Q: The target is a blue (type 1) copper domain-containing protein from Gemmatimonadota, possibly just one domain of it, and the binder is an 83-residue minibinder.

Target sequence: MRTTTFTPVAASLLVLAACGGSSVTGTSNTPPQPTGTPVMSATVSVQNNFFDPATVLLASGGTITWNWVGSGHSVTASGSPALPASTGSLTKNAPFSLGPVVFAAAGTYQYYCTVHGVAGTYGGGNMTGAIFVR

Starting design: SRKVREIERLLKRIARKFPRESRELVRRVRRAVRRAVRSGRGEQFLKNLIDQLRDVLKKAKTPREFRKYEREVERFIRNFEAQ

Modelled complex:
């Protein structure tokens, strides 16, 4: 009995290569690619009812700290890859901090507040954010 | 739309509670709502704005507290409009 199992090519995880073709033209469901030099650390302010900054370009091995200045917000992974740390679906109230959280692996890490955003969306007044790790 | 009517209801309640202090907030929110409706990209913004205006009514007890929440609403609107 032979299971010919799984020729899922590693190419099935060309997520980052495929994100070059992400629907940048005319879609609000993908975060805009940030430009410039990746930073080694950043603080994201968790405000009522948005993340500031919404996008961060982070070097591999860099860190993010989320700092709550608003209340009733979560930092929840929006699909894959999952955040290395999060609040899950738990909301937190200011004052609260999550991090520094280390991002070792390259990728685009989307997240949202479960109260004020919708998983799988970005922008349009949704409480959403993205960490681009390179 | 239903969200626009709810926002107007909340603004009227805020104006009753803080008649002098709320004038600028009411004008600012109405302008932001008109822009969001015209743009066609504002449904989630309107939903989150409703939630934020409900917080103003619930939590602001004094004019000083009202000004704190007014600044938060202004930051939220500016963040959306910069998108």
């Amino acid at each position: 009995m032979r299971t010919t199992t799984f020729t899922p090519v590693a190419a099935s995880l060309l997520v980052l290569a495929a994100c070059g073709g992400s629907s940048v033209t005319g879609t609000s469901n993908t975060p805009p690619q940030p430009t410039g030099t990746p930073v080694m650390s950043a603080t994201v302010s968790v405000q009522n009812n948005f993340f500031d900054p919404a996008t961060v370009l982070l070097a591999s091995g860099g860190t993010i700290t989320w700092n709550w200045v608003g209340s009733g917000h979560s930092v929840t992974a929006s699909g894959s890859p999952a955040l290395p740390a999060s609040t899950g679906s738990l909301t937190k109230n200011a004052p609260f901090s999550l991090g520094p959280v280390v991002f070792a692996a390259a990728g685009t890490y989307q997240y949202y507040c479960t109260v004020h955003g919708v998983a799988g969306t970005y922008g349009g007044g949704n409480m959403t954010g993205a960490i681009f790790v390179r | 739309s239903r969200k626009v009517r709810e926002i107007e209801r909340l603004l009227k309640r805020i104006a009753r509670k803080f008649p002098r202090e709320s004038r600028e907030l009411v004008r600012r929110v109405r302008r932001a709502v008109r822009r969001a409706v015209r743009s066609g990209r504002g449904e989630q913004f309107l939903k989150n704005l409703i939630d934020q205006l409900r917080d103003v009514l619930k939590k602001a007890k004094t004019p000083r507290e009202f000004r704190k929440y007014e600044r938060e609403v202004e930051r939220f609107i500016r963040n959306f409009e910069a998108q």

How does this design sit on the target?

A: Its helices 3 and 4 lie against a site made mostly of loops. All structures and binding outcomes here are computed predictions, not measurements.

From helix 3, the binder's Gln44, Phe45 and Asn48 hydrogen bond to target backbone at His116, Gly124 and Gly125, while its Asp51 bonds to target His116. Binder Gln52 and, from helix 4, Glu72 bond to the target's own Asn48. Further along, binder Arg75, Phe76 and Asn79 gather around Phe50 on a target strand, and binder Phe80 and Gln83 meet the target's Gly124 and Gly125. This design is the first reference, meaning the best so far, on which each trial builds.

Q: What does Phe45Ser+Phe76Met do, in helices 3 and 4?

A: It comes out far behind in the prediction. Ser45 lacks the old backbone bond to target Gly124. Met76 leaves target Asn49 and Phe50 and only grazes Pro84, Ala85 and Leu98, as the binder adopts a different pose. Losing both rings may remove bulk that seats the helices, but their effects can't be separated.

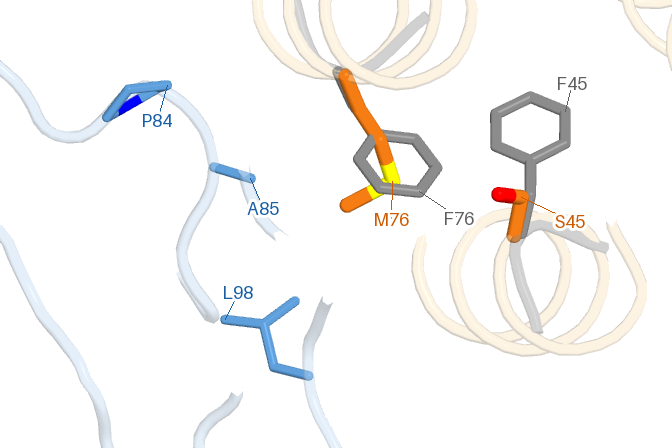
Phe45Ser+Phe76Met is shown with the old binder laid onto the new pose, old side chains gray, new ones orange, and target Pro84, Ala85 and Leu98 blue. Each close-up shows one of several predicted models, with close polar atoms joined by dashes; the text follows the consensus of the predictions, so the two can differ.

Q: And Asn48His+Gln52Asn, both in helix 3?

A: By the model, this variant is much less likely to bind. Binder Asn48 normally bonds to the backbone of target His116 and Gly125, and Gln52 to that of target Asn48. The variant has no reliable placement. A bulkier ring and a shorter amide plausibly miss those backbone groups.

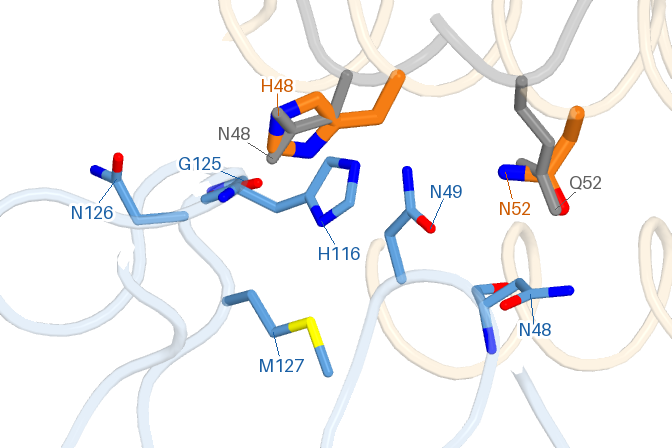
Asn48His+Gln52Asn appears with target residues including Asn48, Asn49, His116 and Gly125.

Q: What about Lys3Arg, in helix 1?

A: The prediction is essentially unchanged, and the reference stays. Neither side chain makes lasting contact with the target, and both are positively charged.

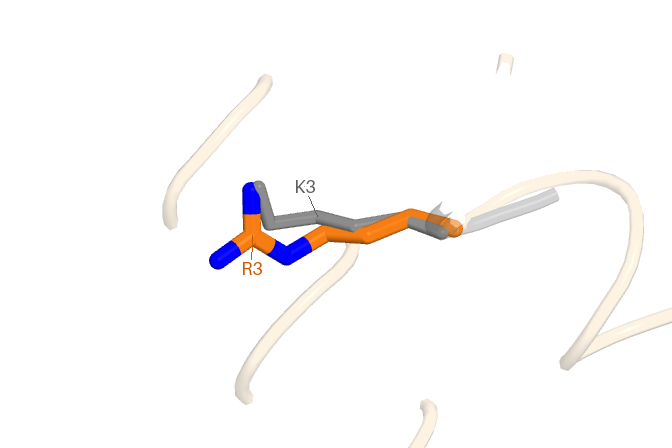
Lys3Arg is shown with no target residue near enough to draw.

Q: How does Gln52Val+Phe76Trp fare?

A: It is computed to be strongly unfavorable. In the reference, Gln52 bonds to target Asn48 and Phe76 rests against target Asn49 and Phe50, but the variant finds no convincing fit. Valine suits helices poorly and tryptophan may crowd the site, so either could be responsible.

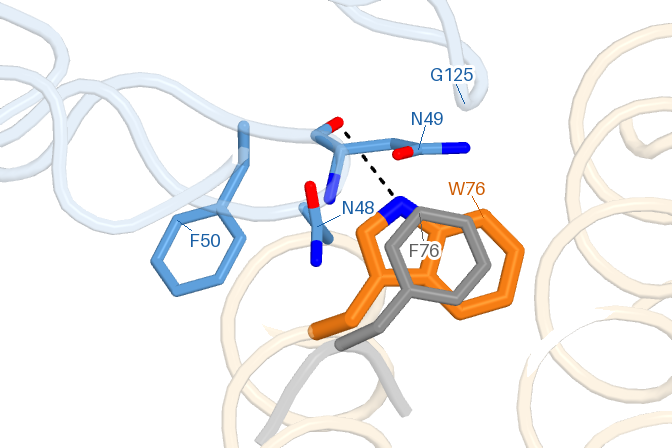
Phe76Trp is drawn beside target Asn48, Asn49, Phe50 and Gly125.

Q: What happens with Arg64Glu+Phe80Tyr, in helix 4?

A: The modelled interaction gets stronger, and this becomes the reference. Position 64 has no stable target contact before or after. Tyr80 lies against target Gly124 and Gly125 as phenylalanine does, a natural fit because glycines leave their backbone open to a flat ring. These contacts don't explain the gain, which could come from the added hydroxyl or the charge reversal.

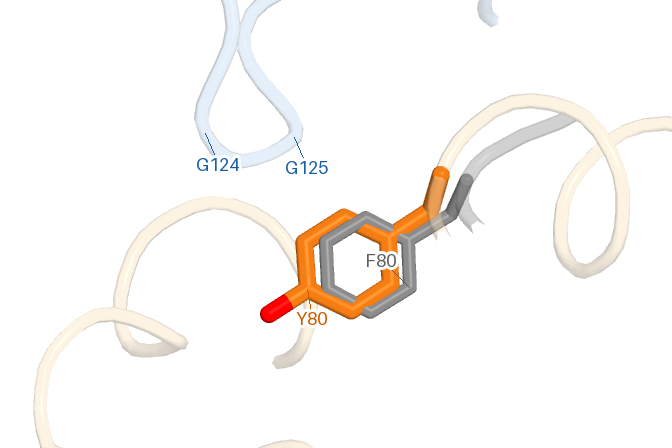
Phe80Tyr is shown with target Gly124 and Gly125.

Q: What comes of Phe45Met+Arg75Ile?

A: It is far inferior by the score. In this reference, Phe45 only brushes the target glycines, while Arg75 bonds to target Gln47 and leans on Phe50. The variant cannot be placed with confidence. Isoleucine lacks arginine's reach and polar tip, which may matter, though Met45 could contribute.

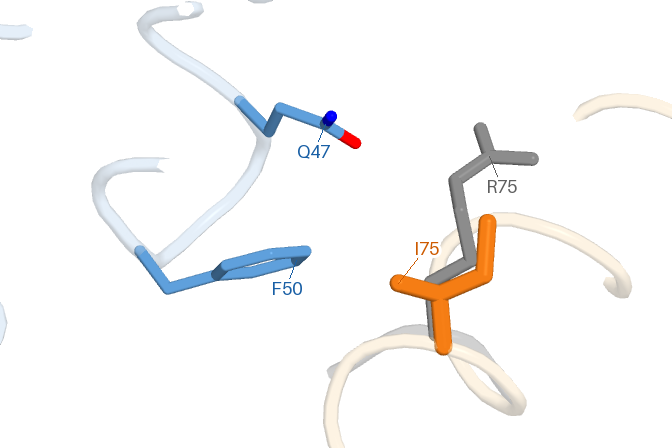
Arg75Ile is seen near target Gln47 and Phe50, with the variant laid onto the earlier pose.

Q: And Phe45Tyr+Arg75Met?

A: The modelled interaction gets much weaker. Tyr45 keeps a light touch on the target glycines, and Met75 still meets target Phe50 but cannot supply the bond to Gln47. Elsewhere, binder Gln52 gains contact with target Asn49, while Tyr80 loses target Gly124 and Gln83 its bond to target Gly125. Keeping a nonpolar contact at 75 seems insufficient in this pair.

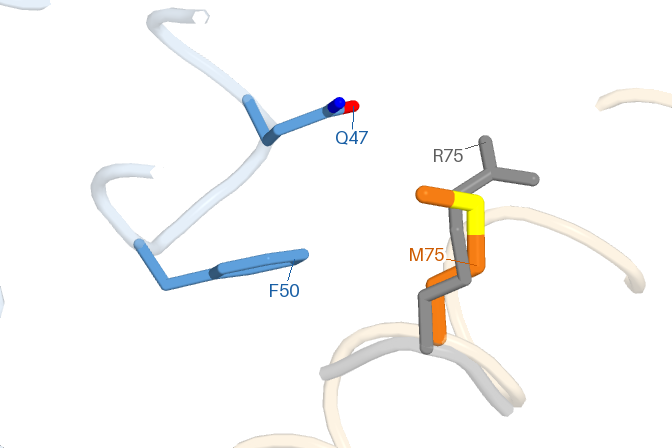
Arg75Met appears beside target Gln47 and Phe50.

Q: How about Phe45Tyr+Arg75Gln?

A: This falls far behind in the prediction. No dependable pose emerges to replace Arg75's contacts with target Gln47 and Phe50. Glutamine is polar but shorter and uncharged, so length or charge may count, although Tyr45 clouds that inference.

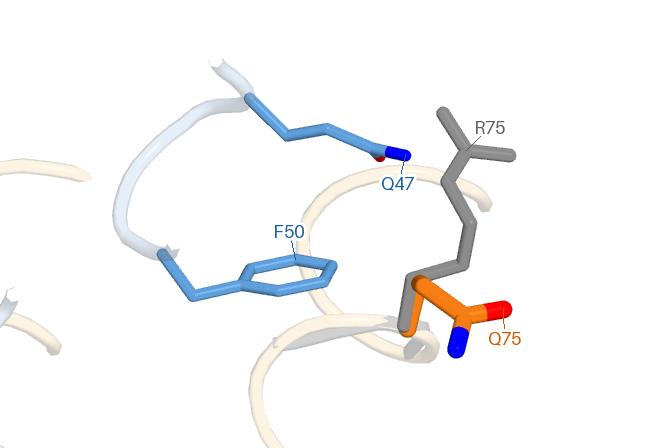
Arg75Gln is drawn with target Gln47 and Phe50, the variant superimposed on the earlier pose.

Q: What does Gln52Leu do in helix 3?

A: It comes out ahead in the prediction and is carried forward. Glutamine touches target Asn48 and bonds to its backbone. Leucine gives up the bond but nestles against both target Asn48 and Asn49. A helix-friendly nonpolar side chain with broader contact apparently outweighs a hydrogen bond here, even against polar neighbors.

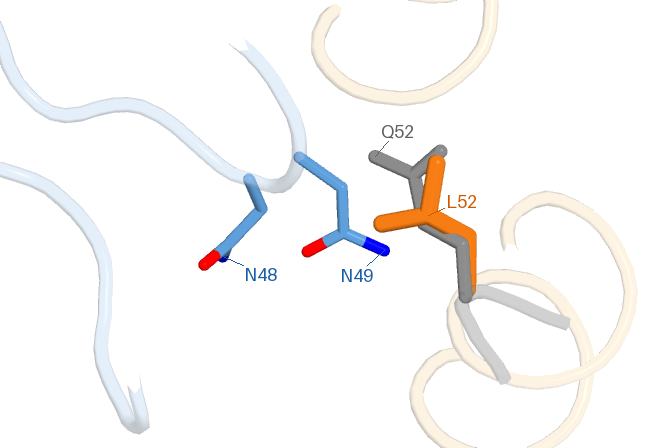
Gln52Leu is shown beside target Asn48 and Asn49.

Q: What is the result of Phe45His+Glu72Tyr?

A: It is about level by the score, so neither substitution is kept. His45 skims the target glycines as Phe45 does. Tyr72 trades the bond to target Asn48 for faint contact with it and Val69. Binder Phe76 also loses target Phe50, and Tyr80 and Gln83 lose contacts with target Gly124. Why these losses cost so little is unclear.

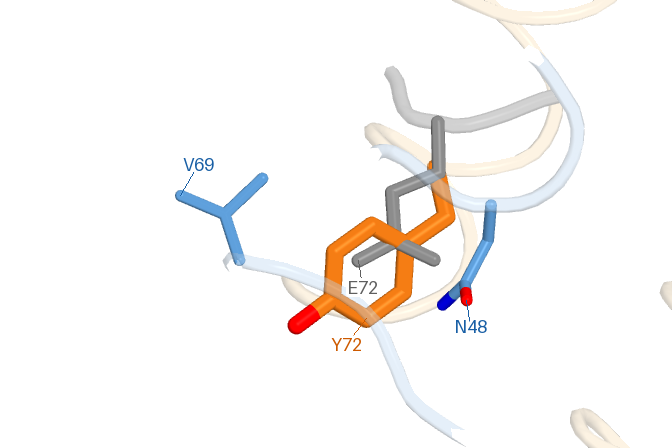
Glu72Tyr appears with target Asn48 and Val69.

Q: And Ile7Val+Gln44Gly, in helices 1 and 3?

A: The pair is computed to be favorable and joins the reference. Position 7 stays out of the interface. Gln44's bond to the backbone of target His116 and its packing against Gly125 and Asn126 give way to glancing contact from glycine.

The neighbors adjust: binder Phe45 regains its backbone bond to target Gly124, Asp51 gains a bond to target Asn49, and binder Asn48 swaps its backbone bond to that residue for packing. Binder Gln83 loses its bond to target Gly124. Removing a side chain may let helix 3 settle better, but neither substitution is tested alone.

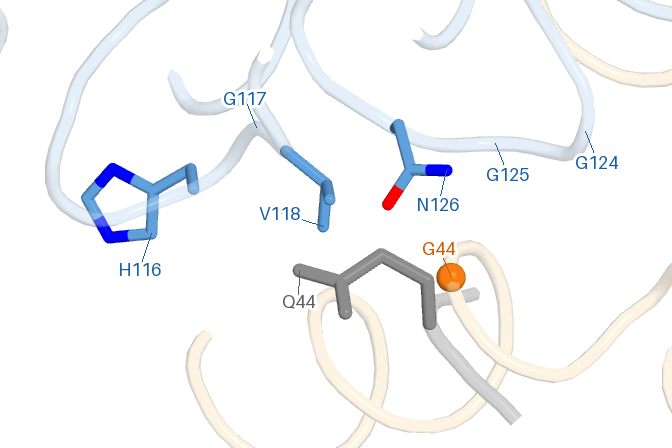
Gln44Gly is drawn with target residues including His116, Gly124, Gly125 and Asn126.

Q: How does Arg75Val+Asn79Val do, in helix 4?

A: Binding becomes much less likely, by the model. Both original side chains press against target Phe50, and the variant has no trustworthy pose. Short, branched valines may cover that ring poorly or unsettle the helix.

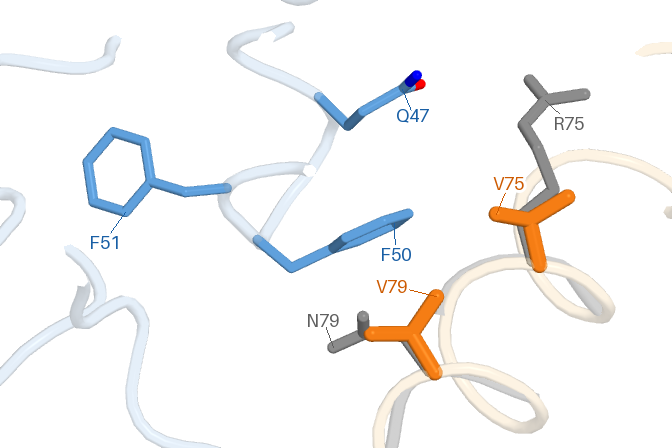
Arg75Val+Asn79Val is shown with target Gln47, Phe50 and Phe51, the variant laid onto the earlier pose.

Q: What about Asn48Glu+Glu72Asp in the binder?

A: By the score, it is greatly inferior. Glu48 touches target His116 and bonds to Asn49, but loses asparagine's bonds to the backbone of target His116 and Gly125. Asp72 still bonds to target Asn48. The pose shifts, and binder Lys47 loses its bond to the backbone of target Val115. Glutamate cannot donate hydrogen bonds to backbone carbonyls, which makes it the likelier cause.

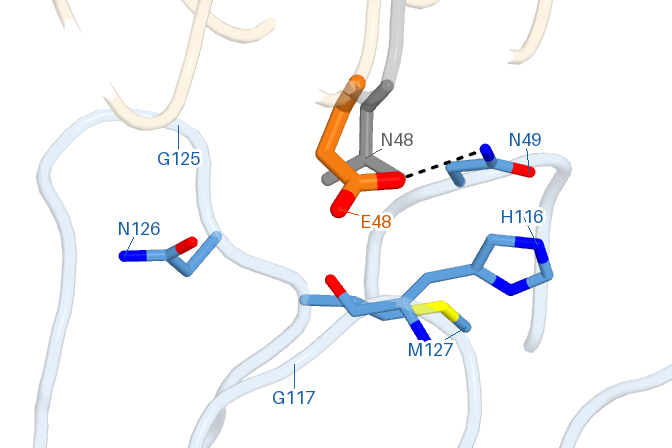
Asn48Glu appears among target residues including Asn49, His116 and Gly125.

Q: And the binder's Asn48Ile?

A: This is computed to be very unfavorable. Isoleucine fits against target Asn49, His116 and Asn126, but cannot make asparagine's bonds to the backbone. Binder Lys47 and Asp51 lose their hydrogen bonds too. Filling the space apparently cannot replace this polar network.

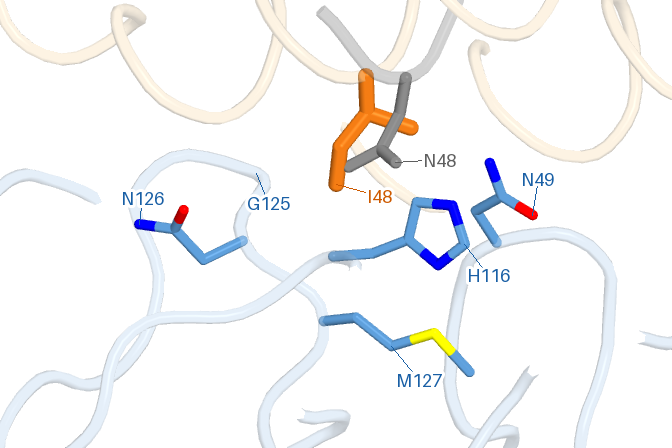
Asn48Ile is shown with target Asn49, His116, Gly125, Asn126 and Met127.

Q: What does Asn48Arg do at that position?

A: It leaves the modelled interaction far weaker. Arginine keeps the packing and backbone bond at target His116, but bonds to Asn126 instead of Gly125. Binder Asp51 gains packing against target His116 and loses its bond to Asn49. Being a donor seems insufficient, and asparagine's compact size probably lets it bridge target His116 and Gly125.

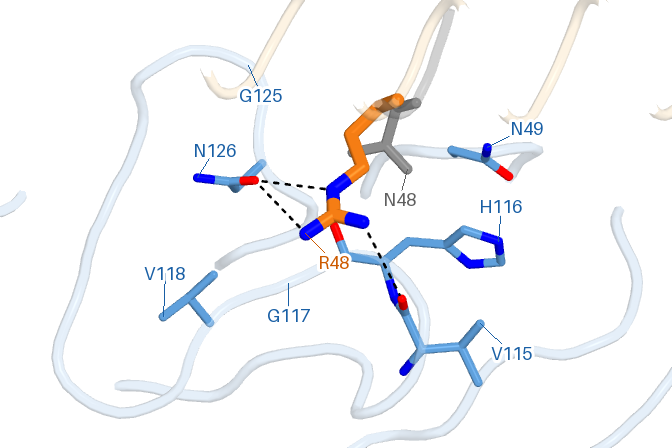
Asn48Arg is drawn among target residues including His116, Gly125 and Asn126.

Q: How does Asp51Met fare, in helix 3?

A: It roughly ties in the prediction and is not adopted. Hydrogen bonds to target Asn49 and His116 are replaced by packing against His116. Methionine's contact with the ring may offset the lost bonds.

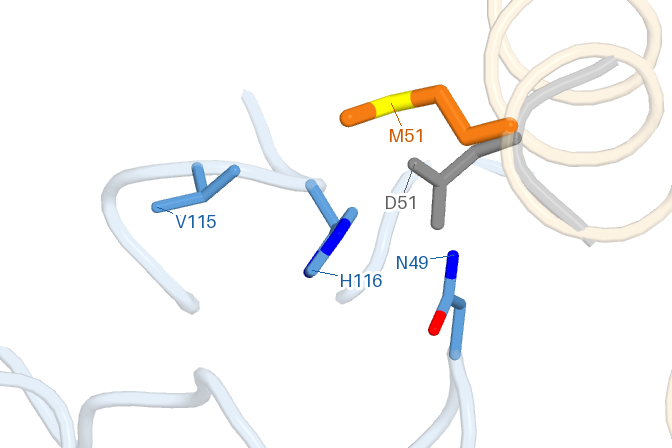
Asp51Met appears beside target Asn49, Val115 and His116.

Q: What happens with Glu72Lys, in helix 4?

A: The design is less likely to bind, by the model. The hydrogen bond to target Asn48 dwindles to a marginal contact. Since the Tyr72 variant also loses that bond without a net cost, the positive charge may be the problem, perhaps because binder Arg75 sits a turn away.

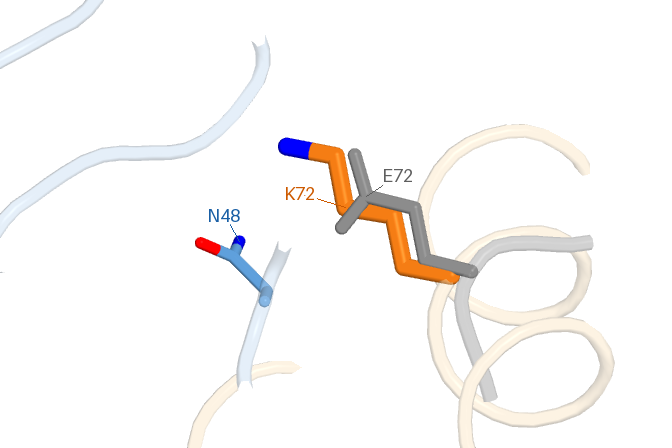
Glu72Lys is shown with target Asn48.

Q: And Phe45Leu, in helix 3?

A: It is computed to be neutral, so Phe45 stays. The bond to target Gly124 survives, as it uses only backbone atoms. Binder Arg41 gains bonds to the backbone of target Ser28 and Tyr122, while binder Asn48 loses packing against target His116. An aromatic ring appears dispensable at 45.

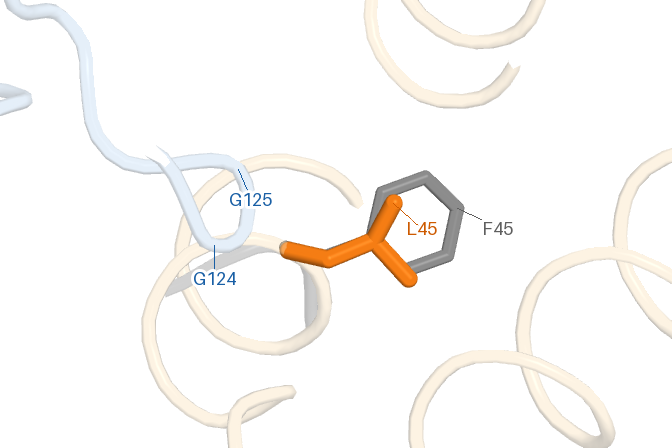
Phe45Leu is drawn beside target Gly124 and Gly125.

Q: What about Arg41His, in the loop before helix 3?

A: The modelled interaction holds steady, and the reference is retained. Either residue merely grazes target Gly124, so there seems little to gain or lose.

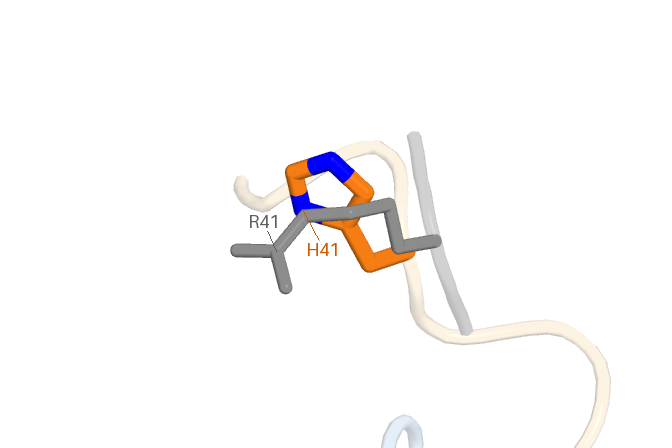
Arg41His is shown with no target residue close enough to include.

Q: Which design is best overall?

A: The one carrying Ile7Val+Gln44Gly+Gln52Leu+Arg64Glu+Phe80Tyr. It comes out far ahead of the start in the prediction, with a confidently modelled interface.

Final design: SRKVREVERLLKRIARKFPRESRELVRRVRRAVRRAVRSGRGEGFLKNLIDLLRDVLKKAKTPEEFRKYEREVERFIRNYEAQ

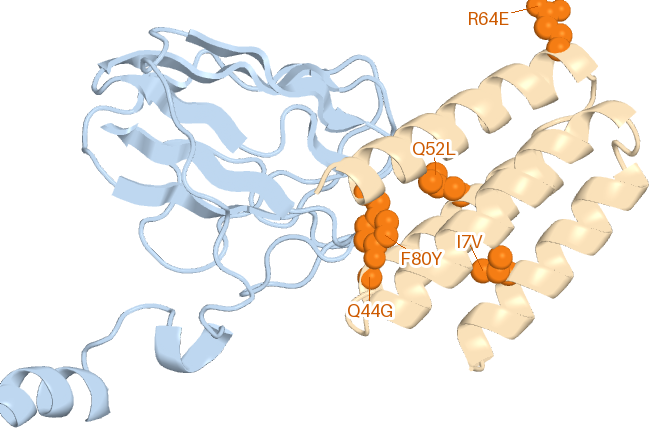
The whole final complex has the target in pale blue and the binder in pale orange, with side chains that differ from the start as orange spheres.

Q: What does this target want from a binder?

A: The predictions favor precise hydrogen bonds to its loop backbone, with packing around its Asn49 and Phe50. The clearest preference is asparagine at binder position 48, bridging target His116 and Gly125. Leucine is favored over glutamine at 52. Binder Arg75, Phe76 and Asn79 cover target Phe50 and look worth keeping, though they are only changed in pairs. Glycine at 44 and tyrosine at 80 appear to suit the target's glycine loop, but each shares its credit with a substitution outside the interface.

Binder Lys47 and Asp51 add hydrogen bonds, although 51 also accepts methionine. Position 45 bonds through its backbone and accepts leucine. The predictions argue against replacing binder Asn48, putting lysine in place of Glu72, or shortening the side chains that surround target Phe50.